Supplementary note: serial substitutions in a nanobody modelled against a DUF4329 domain-containing protein

Target, DUF4329 domain-containing protein from Roseovarius (possibly one domain of the full protein): MRIIAFLALLAATPSAAPAQTADEIGVARHVLSQAQARSVAENREYCGYIGYTAAGQLATTRPRRGHLNYCQPSWPEGLRVVASWHTHGAYDDNAWSEVPTVNDIRADKGEGINGYVGTPAGRLWFLDTRRMEVRQLCSPGCIPADPRHVMGAEGPIARAYTLRELMRREAAQFP
Starting binder, a 112-residue nanobody: EVQLVESGGGLVQAGGSLRLSCVASGITISDDFMAWYRQPPGNERDWVATIGGGLTFYADSVKGRFTVSRDNAKNTLYLQMNSLEPEDTATYYCWDLDDYIWGQGTLVTVSS

Computed backbone of the complex, before any changes:
């Protein structure tokens, strides 16, 4: 995989990501639904961006195949990027992949965009970098889910987490 | 020329069954991730089922009633639909996730 040198300082991020729209949610659900089966089958993250073409149409980049727990897509030419998207691979008995990470939302914030995460159980998350919160847009199974997923085996998963709650969750995992 | 052509749609009574086919030409689909989507009248296209990587995936609304499969010798993707309900009324499309192509669709109408 190519390591992408991010030029955050030169491509200064706007102070706020564009507001989410219903069309954007539909595009995110579509691209994540397309990537999810392969992500699960290969136990690898897939990622990309959502943005507007010069003609004002929403489009996505082609999925990039990442690693077990990391994926960095190339910043696209010809799109005004509004959000990133990525998957979290296959279901794992530790279940930490069912919630976006602190790093997920911080990366999107640093790029001046929002994010979408598809998880192994088929949850679809929106990463709101304006509020620094993550929230489920739909319940498990709304995008393709790992058929090995057992509902409830991962313990309780909240419908939303603030950044502080995510930090607390991750600190509790690795005392 | 690369094409996916769906067939097998029609009018069926609730509780009935249909088998949809999607024949690929110009490409080989045996190792591809393939999916079925459906578009109910006046609504957006919804994911139904996916096959690939030795796994099958189903939307909750069809799980237990629909089965996705393929026949590599015929280069054909199938959707077996059992216990059909009026809510299953839609145009059904096959989709090749690897080559990013859609078929033309086949209409399924389930009468109550």
């Amino acid at each position: 995989m190519r390591i992408i040198a991010f030029l955050a300082l030169l491509a200064a991020t706007p102070s706020a990501a564009p507001a989410q729209t219903a069309d954007e949610i539909g595009v995110a659900r579509h691209v994540l639904s397309q990537a999810q089966a392969r992500s699960v089958a290969e136990n690898r993250e897939y990622c990309g961006y959502i943005g507007y073409t010069a003609a004002g149409q929403l489009a996505t980049t082609r999925p990039r195949r990442g690693h077990l727990n990391y994926c960095q897509p190339s910043w696209p030419e010809g799109l005004r990027v509004v959000a990133s998207w990525h998957t979290h691979g296959a279901y794992d008995d530790n279940a930490w992949s069912e919630v976006p990470t602190v790093n997920d939302i911080r990366a999107d914030k640093g790029e001046g965009i929002n994010g979408y995460v598809g998880t192994p159980a088929g949850r679809l998350w929106f990463l709101d970098t304006r509020r620094m919160e993550v929230r489920q847009l739909c319940s498990p199974g709304c995008i393709p889910a790992d058929p090995r997923h057992v509902m409830g085996a991962e313990g309780p998963i909240a419908r939303a987490y603030t950044l502080r709650e995510l930090m607390r969750r991750e600190a509790a995992q690795f005392p | 020329e690369v094409q996916l052509v769906e067939s097998g749609g029609g009018l069926v009574q609730a509780g009935g069954s249909l088998r949809l086919s999607c024949v690929a030409s110009g490409i080989t689909i045996s190792d591809d991730f393939m999916a079925w989507y459906r578009q109910p009248p006046g609504n957006e296209r919804d994911w139904v089922a996916t096959i690939g990587g030795g796994l099958t995936f189903y939307a909750d609304s069809v799980k237990g009633r629909f089965t996705v499969s393929r026949d590599n010798a015929k280069n054909t993707l199938y959707l077996q639909m059992n216990s059909l309900e009026p809510e299953d009324t839609a145009t059904y499309y096959c989709w090749d996730l690897d080559d990013y192509i859609w078929g033309q669709g086949t209409l399924v109408t389930v009468s109550s």

The structures and outcomes in this note were all computed, not measured: each mutant was judged by its predicted complex with the target and by how favourable the modelled interface appeared. Whether any of these designs binds in reality is unknown. Binder residues are numbered sequentially along the chain shown, not by an antibody numbering scheme.

The modelled site on the target combined a helical face (Arg29, His30, Ser33, Gln34, Ala37, Arg38, Val40 and Ala41) with loop residues Arg62 and Pro63 and the segment from Pro140 to Pro147. It was therefore a patch of small apolar side chains and prolines bordered by arginines. In the starting model, binder Phe33 in CDR1 lay against Ala37, Arg38 and Ala41 of the target. From CDR2, Thr50 touched Ala37, Leu55 touched Ala41 and Pro147, and Phe57 covered Ala37, Val40, Pro144, Ala145 and Pro147. In CDR3, Trp95 and Leu97 met Gln34, Asp98 formed a salt bridge with Arg38, and Tyr100 met Arg62. Framework residues Trp47 and Trp102 contacted Pro144 and His30. Each mutant below carried one substitution in the running best, which at the outset was the starting design.

1. The first mutant changed tyrosine 100 to tryptophan. This CDR3 residue had rested against target Arg62. The modelled interaction was essentially unchanged, and the starting design remained the running best. Trp100 kept Arg62 and added Pro63, while binder Trp47 gained a contact with Ser33. The larger aromatic surface probably accounts for the added proline contact, but the extra contacts brought no predicted benefit.

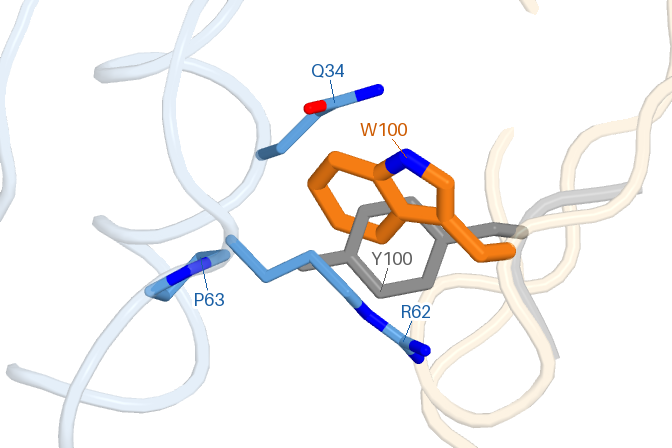
Close-up of tyrosine 100 to tryptophan, with the old side chain in gray, the new one in orange and target residues Gln34, Arg62 and Pro63 in blue. Each close-up shows one of several predicted models, with close polar atoms joined by dashes; some don't hold up in repeat predictions, and the text doesn't count them.

2. Aspartate 98 to glycine was the next substitution. Asp98, in CDR3, had formed a salt bridge with target Arg38. The mutant was predicted to destabilize the complex by a large margin, so the running best was retained. No reliable placement emerged for the mutant, and its contacts cannot be read. A plausible reason is that glycine, having no side chain, left the arginine without its charged partner.

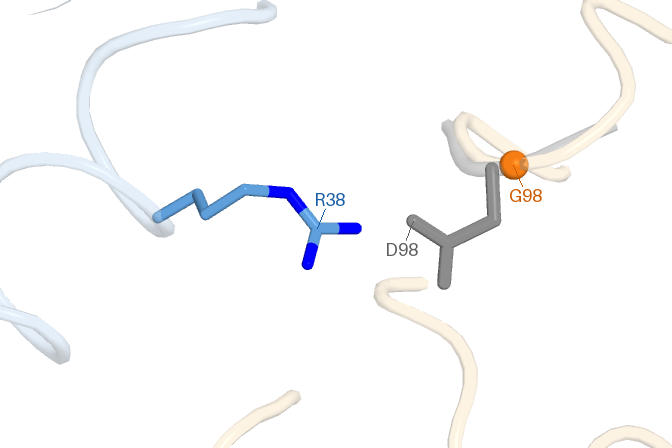
Close-up of aspartate 98 to glycine, with the mutant laid onto the earlier design's pose and target residue Arg38 drawn.

3. In this mutant, phenylalanine 33 became valine. The CDR1 phenylalanine had covered target residues Ala37, Arg38 and Ala41. The modelled interaction became much weaker, and the substitution was not carried forward. The predicted pose was too uncertain to yield contacts. Valine is apolar but much smaller and has no ring, so it probably could not cover the same stretch of helix.

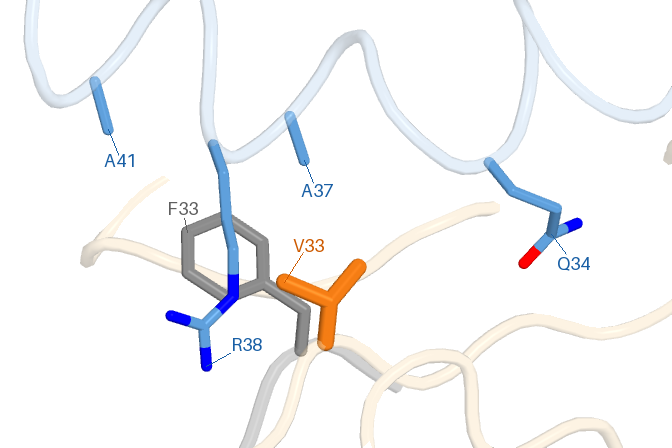
Close-up of phenylalanine 33 to valine, with target residues Gln34, Ala37, Arg38 and Ala41 drawn.

4. The same CDR1 position, where Phe33 met Ala37, Arg38 and Ala41, was next changed from phenylalanine 33 to tryptophan. A large predicted destabilization followed, leaving the running best as it was. The model gave no dependable interface for Trp33. Since tryptophan is also apolar and aromatic, its greater bulk is the likelier problem.

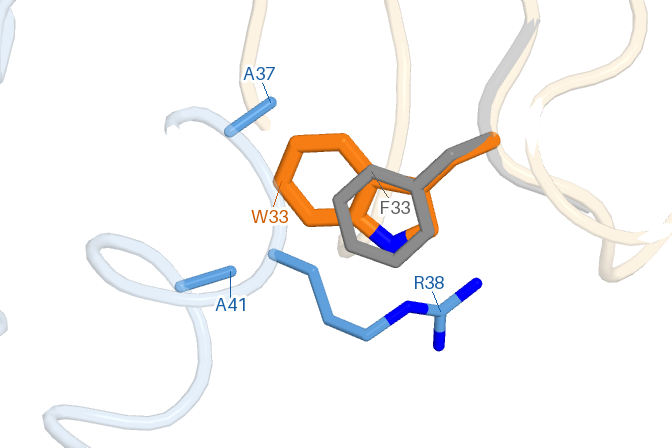
Close-up of phenylalanine 33 to tryptophan, with the mutant laid onto the earlier design's pose and target residues Ala37, Arg38 and Ala41 drawn.

5. Aspartate 98 to asparagine exchanged the CDR3 acid for a neutral side chain of nearly the same size. Asp98 had been paired with target Arg38. The modelled interaction weakened plainly, and the mutant was set aside. Its pose was not predicted with confidence. Because size hardly changed, the lost negative charge is the simplest explanation.

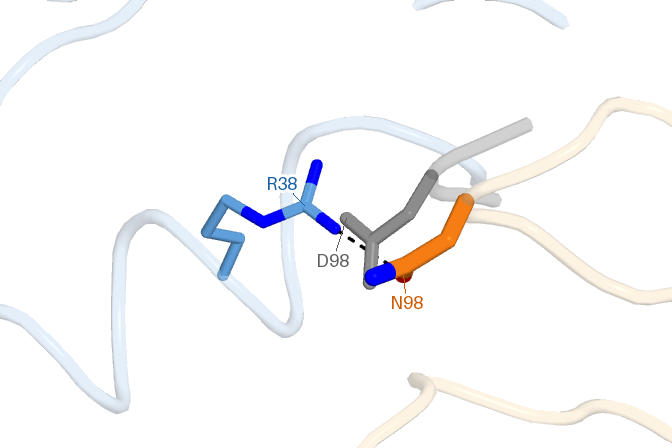
Close-up of aspartate 98 to asparagine, with target residue Arg38 drawn.

6. Phenylalanine 33 to proline again altered the CDR1 residue lying over Ala37, Arg38 and Ala41 of the target. This substitution was predicted to destabilize the complex strongly, and the running best stood. No trustworthy arrangement was obtained from which to list contacts. Proline is smaller and lacks an aromatic ring, so a loss of apolar coverage is likely.

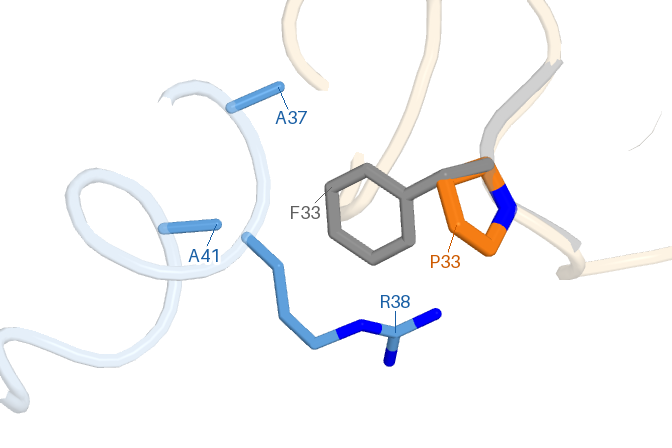
Close-up of phenylalanine 33 to proline, with the mutant laid onto the earlier design's pose and target residues Ala37, Arg38 and Ala41 drawn.

7. Attention moved to CDR2 with phenylalanine 57 to leucine. Phe57 had the broadest set of contacts in the interface, touching target Ala37, Val40, Pro144, Ala145 and Pro147 and so linking the helix to the loop. The modelled interaction became far weaker, and the running best did not change. The mutant's position on the target was left unresolved. Leucine is apolar too, which suggests that the flat aromatic ring mattered here.

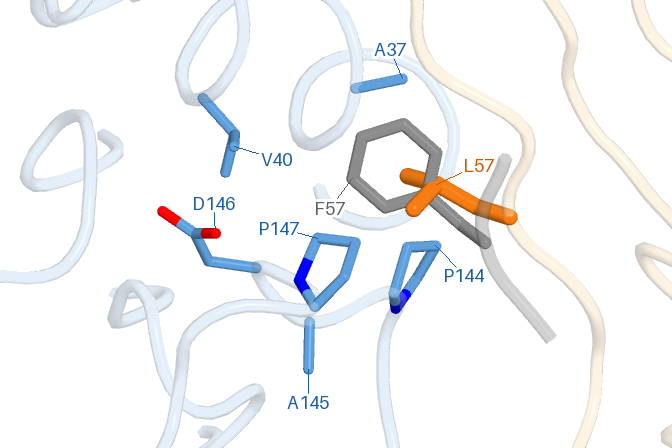
Close-up of phenylalanine 57 to leucine, with target residues Ala37, Val40, Pro144, Ala145, Asp146 and Pro147 drawn.

8. This mutant carried phenylalanine 33 to leucine, replacing the ring that had sat against Ala37, Arg38 and Ala41. The complex was predicted to be heavily destabilized, and the substitution was dropped. Contacts could not be assigned, as the pose was unreliable. Leucine preserves much of the apolar character, so the missing aromatic ring is again the probable cause.

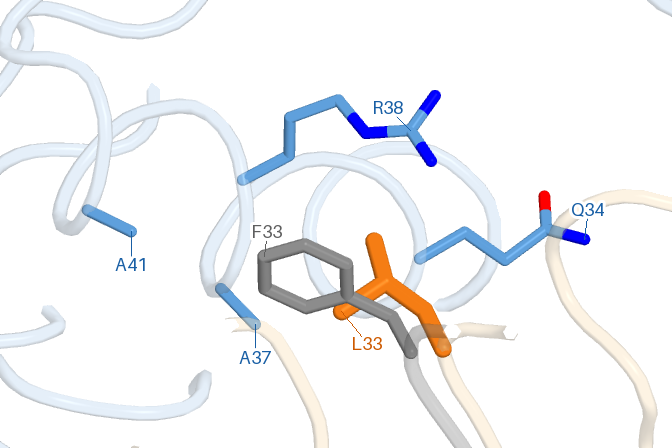
Close-up of phenylalanine 33 to leucine, with target residues Gln34, Ala37, Arg38 and Ala41 drawn.

9. Aspartate 98 to glutamine put a longer, neutral side chain where the CDR3 acid had bridged to target Arg38. The result was a much weaker modelled interaction, and the running best was kept. No convincing pose was recovered. Glutamine is polar but uncharged, so it could not restore the salt bridge; its extra length may explain why it fared worse than asparagine, though this is uncertain.

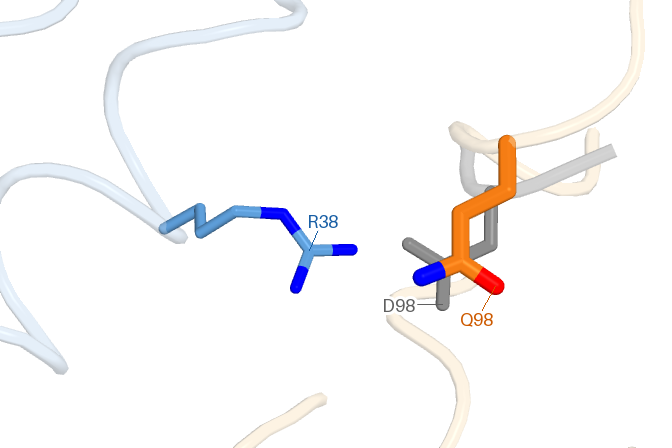
Close-up of aspartate 98 to glutamine, with the mutant laid onto the earlier design's pose and target residue Arg38 drawn.

10. Phenylalanine 33 to tyrosine retained the ring over Ala37, Arg38 and Ala41 and added a hydroxyl group. The mutant was predicted to destabilize the complex plainly, though less severely than the other residues tried here so far, and was not adopted. Its placement remained uncertain. The likely cost was a polar group introduced at a largely apolar contact.

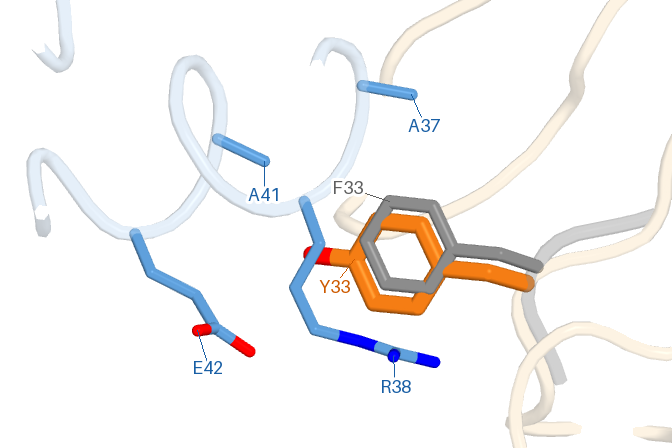
Close-up of phenylalanine 33 to tyrosine, with target residues Ala37, Arg38, Ala41 and Glu42 drawn.

11. Leucine 97 to aspartate changed a CDR3 residue whose apolar side chain had rested on target Gln34, a polar residue. The modelled interaction became far stronger, and this mutant replaced the starting design as the running best. Asp97 formed a salt bridge with Arg38, alongside the one already made by Asp98, and binder Trp47 gained Ser33. That Trp47 contact had also appeared with Trp100, without benefit, so the added charge pairing is the likelier reason.

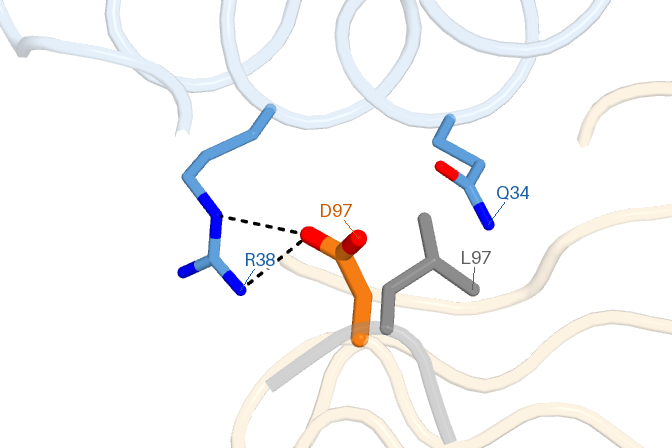
Close-up of leucine 97 to aspartate, with target residues Gln34 and Arg38 drawn.

12. With Asp97 now in place, leucine 55 was changed to isoleucine. In this running best, the CDR2 leucine touched target Ala41. The substitution was predicted to destabilize the complex by a large margin, and the Asp97 design was kept. Ile55 still met Ala41 and also reached Pro147, while binder Asp60 lost its contact with Gly141. These small shifts do not explain so large a drop.

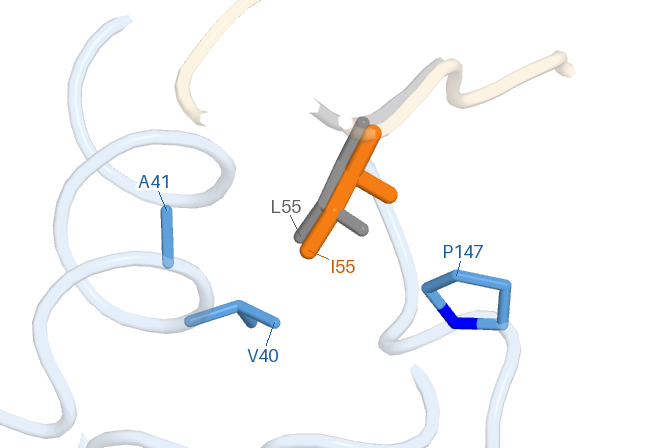
Close-up of leucine 55 to isoleucine, with target residues Val40, Ala41 and Pro147 drawn.

13. Phenylalanine 57 to tryptophan placed a larger aromatic group at the CDR2 position that spanned Ala37, Val40, Pro144, Ala145 and Pro147 of the target. The modelled interaction weakened severely, and the running best was unchanged. The mutant could not be positioned with confidence. Aromatic character was preserved, so excess size is the more probable difficulty.

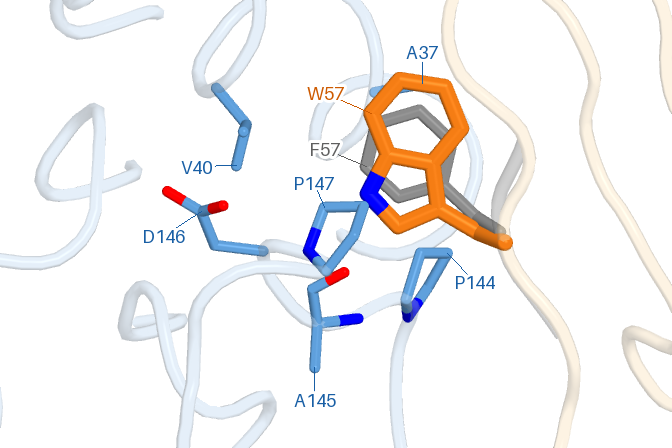
Close-up of phenylalanine 57 to tryptophan, with target residues Ala37, Val40, Pro144, Ala145, Asp146 and Pro147 drawn.

14. Phenylalanine 57 to tyrosine kept the ring at that same junction of Ala37, Val40, Pro144, Ala145 and Pro147, adding only a hydroxyl. Even so, a large predicted destabilization resulted, and the substitution was rejected. No firm pose was available for comparison. The surroundings were all alanine, valine and proline, so the new polar group was probably poorly accommodated.

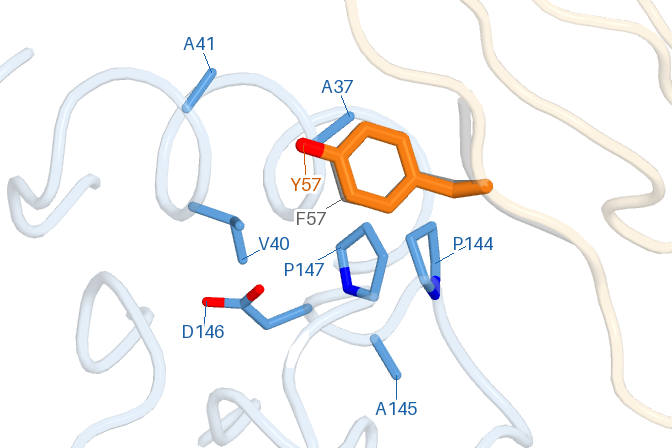
Close-up of phenylalanine 57 to tyrosine, with the mutant laid onto the earlier design's pose and target residues Ala37, Val40, Ala41, Pro144, Ala145, Asp146 and Pro147 drawn.

15. Threonine 50 to methionine lengthened a CDR2 side chain that had touched only target Ala37. The mutant was predicted to stabilize the complex plainly, and it became the running best, carrying both Asp97 and Met50. Met50 kept Ala37 and added Pro144. Elsewhere, binder Asp46 gained a salt bridge with Arg29, whereas Tyr37 and Trp102 lost His30 and Asp60 lost Gly141. Longer apolar reach probably helped, but its share cannot be separated from that of the new salt bridge.

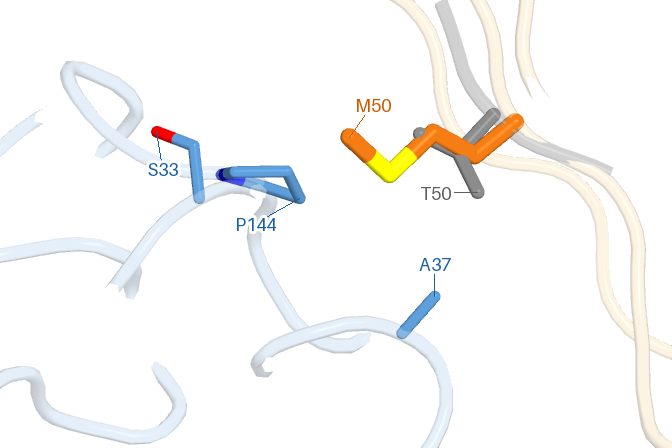
Close-up of threonine 50 to methionine, with target residues Ser33, Ala37 and Pro144 drawn.

16. Phenylalanine 33 to aspartate put a negative charge at the CDR1 position lying against Ala37, Arg38 and Ala41. The modelled interaction became much weaker, and the Asp97 and Met50 design stayed the running best. Its pose was not reliably defined. Although Arg38 was nearby, a small charged group probably could not replace the apolar cover over the two alanines.

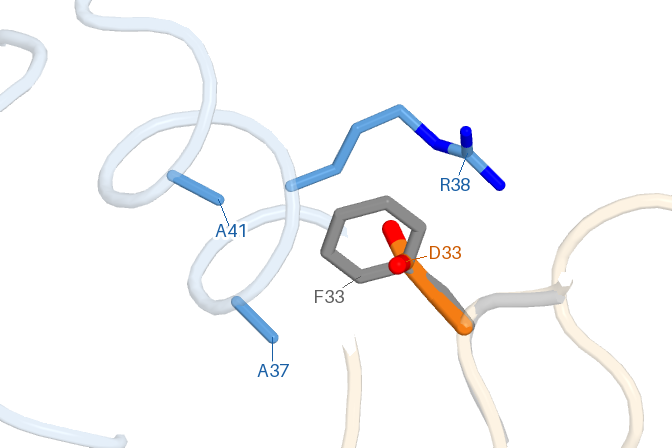
Close-up of phenylalanine 33 to aspartate, with the mutant laid onto the earlier design's pose and target residues Ala37, Arg38 and Ala41 drawn.

The overall best design thus differed from the start by leucine 97 to aspartate and threonine 50 to methionine. Its modelled interaction was far stronger than that of the starting design, with a confidently predicted interface: EVQLVESGGGLVQAGGSLRLSCVASGITISDDFMAWYRQPPGNERDWVAMIGGGLTFYADSVKGRFTVSRDNAKNTLYLQMNSLEPEDTATYYCWDDDDYIWGQGTLVTVSS

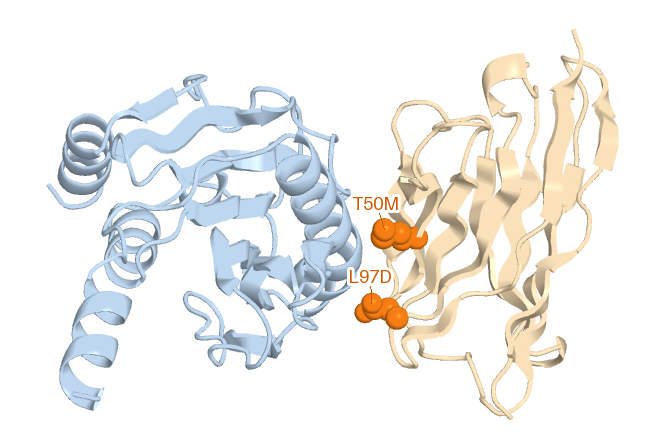
The whole final complex, with the target in pale blue, the binder in pale orange and the side chains that differ from the start shown as orange spheres.

What this target wants from a binder, as far as the predictions go, is apolar cover over the alanines and prolines together with negative charge at the arginines. Phenylalanine was favoured at positions 33 and 57. Every alternative tried at either position weakened the modelled interaction, whether smaller, larger, more polar or, at position 33, charged. At both, the predictions advise against trading the plain ring even for tyrosine or tryptophan.

Arg38 favoured acidic partners in CDR3. Asp98 outperformed glycine, asparagine and glutamine, and Asp97 added a second salt bridge with a large predicted gain. The aspartate 33 mutant showed that acid was not useful everywhere near that arginine. In CDR2, methionine was favoured over threonine at position 50, next to Ala37 and Pro144, although the Asp46 salt bridge with Arg29 arose in the same model and may share the credit. Leucine was favoured over isoleucine at position 55 for reasons the contacts did not reveal. Position 100 accepted tyrosine or tryptophan about equally beside Arg62. Trp47 and Trp95 also lined the final interface but were never varied, so their importance remains open.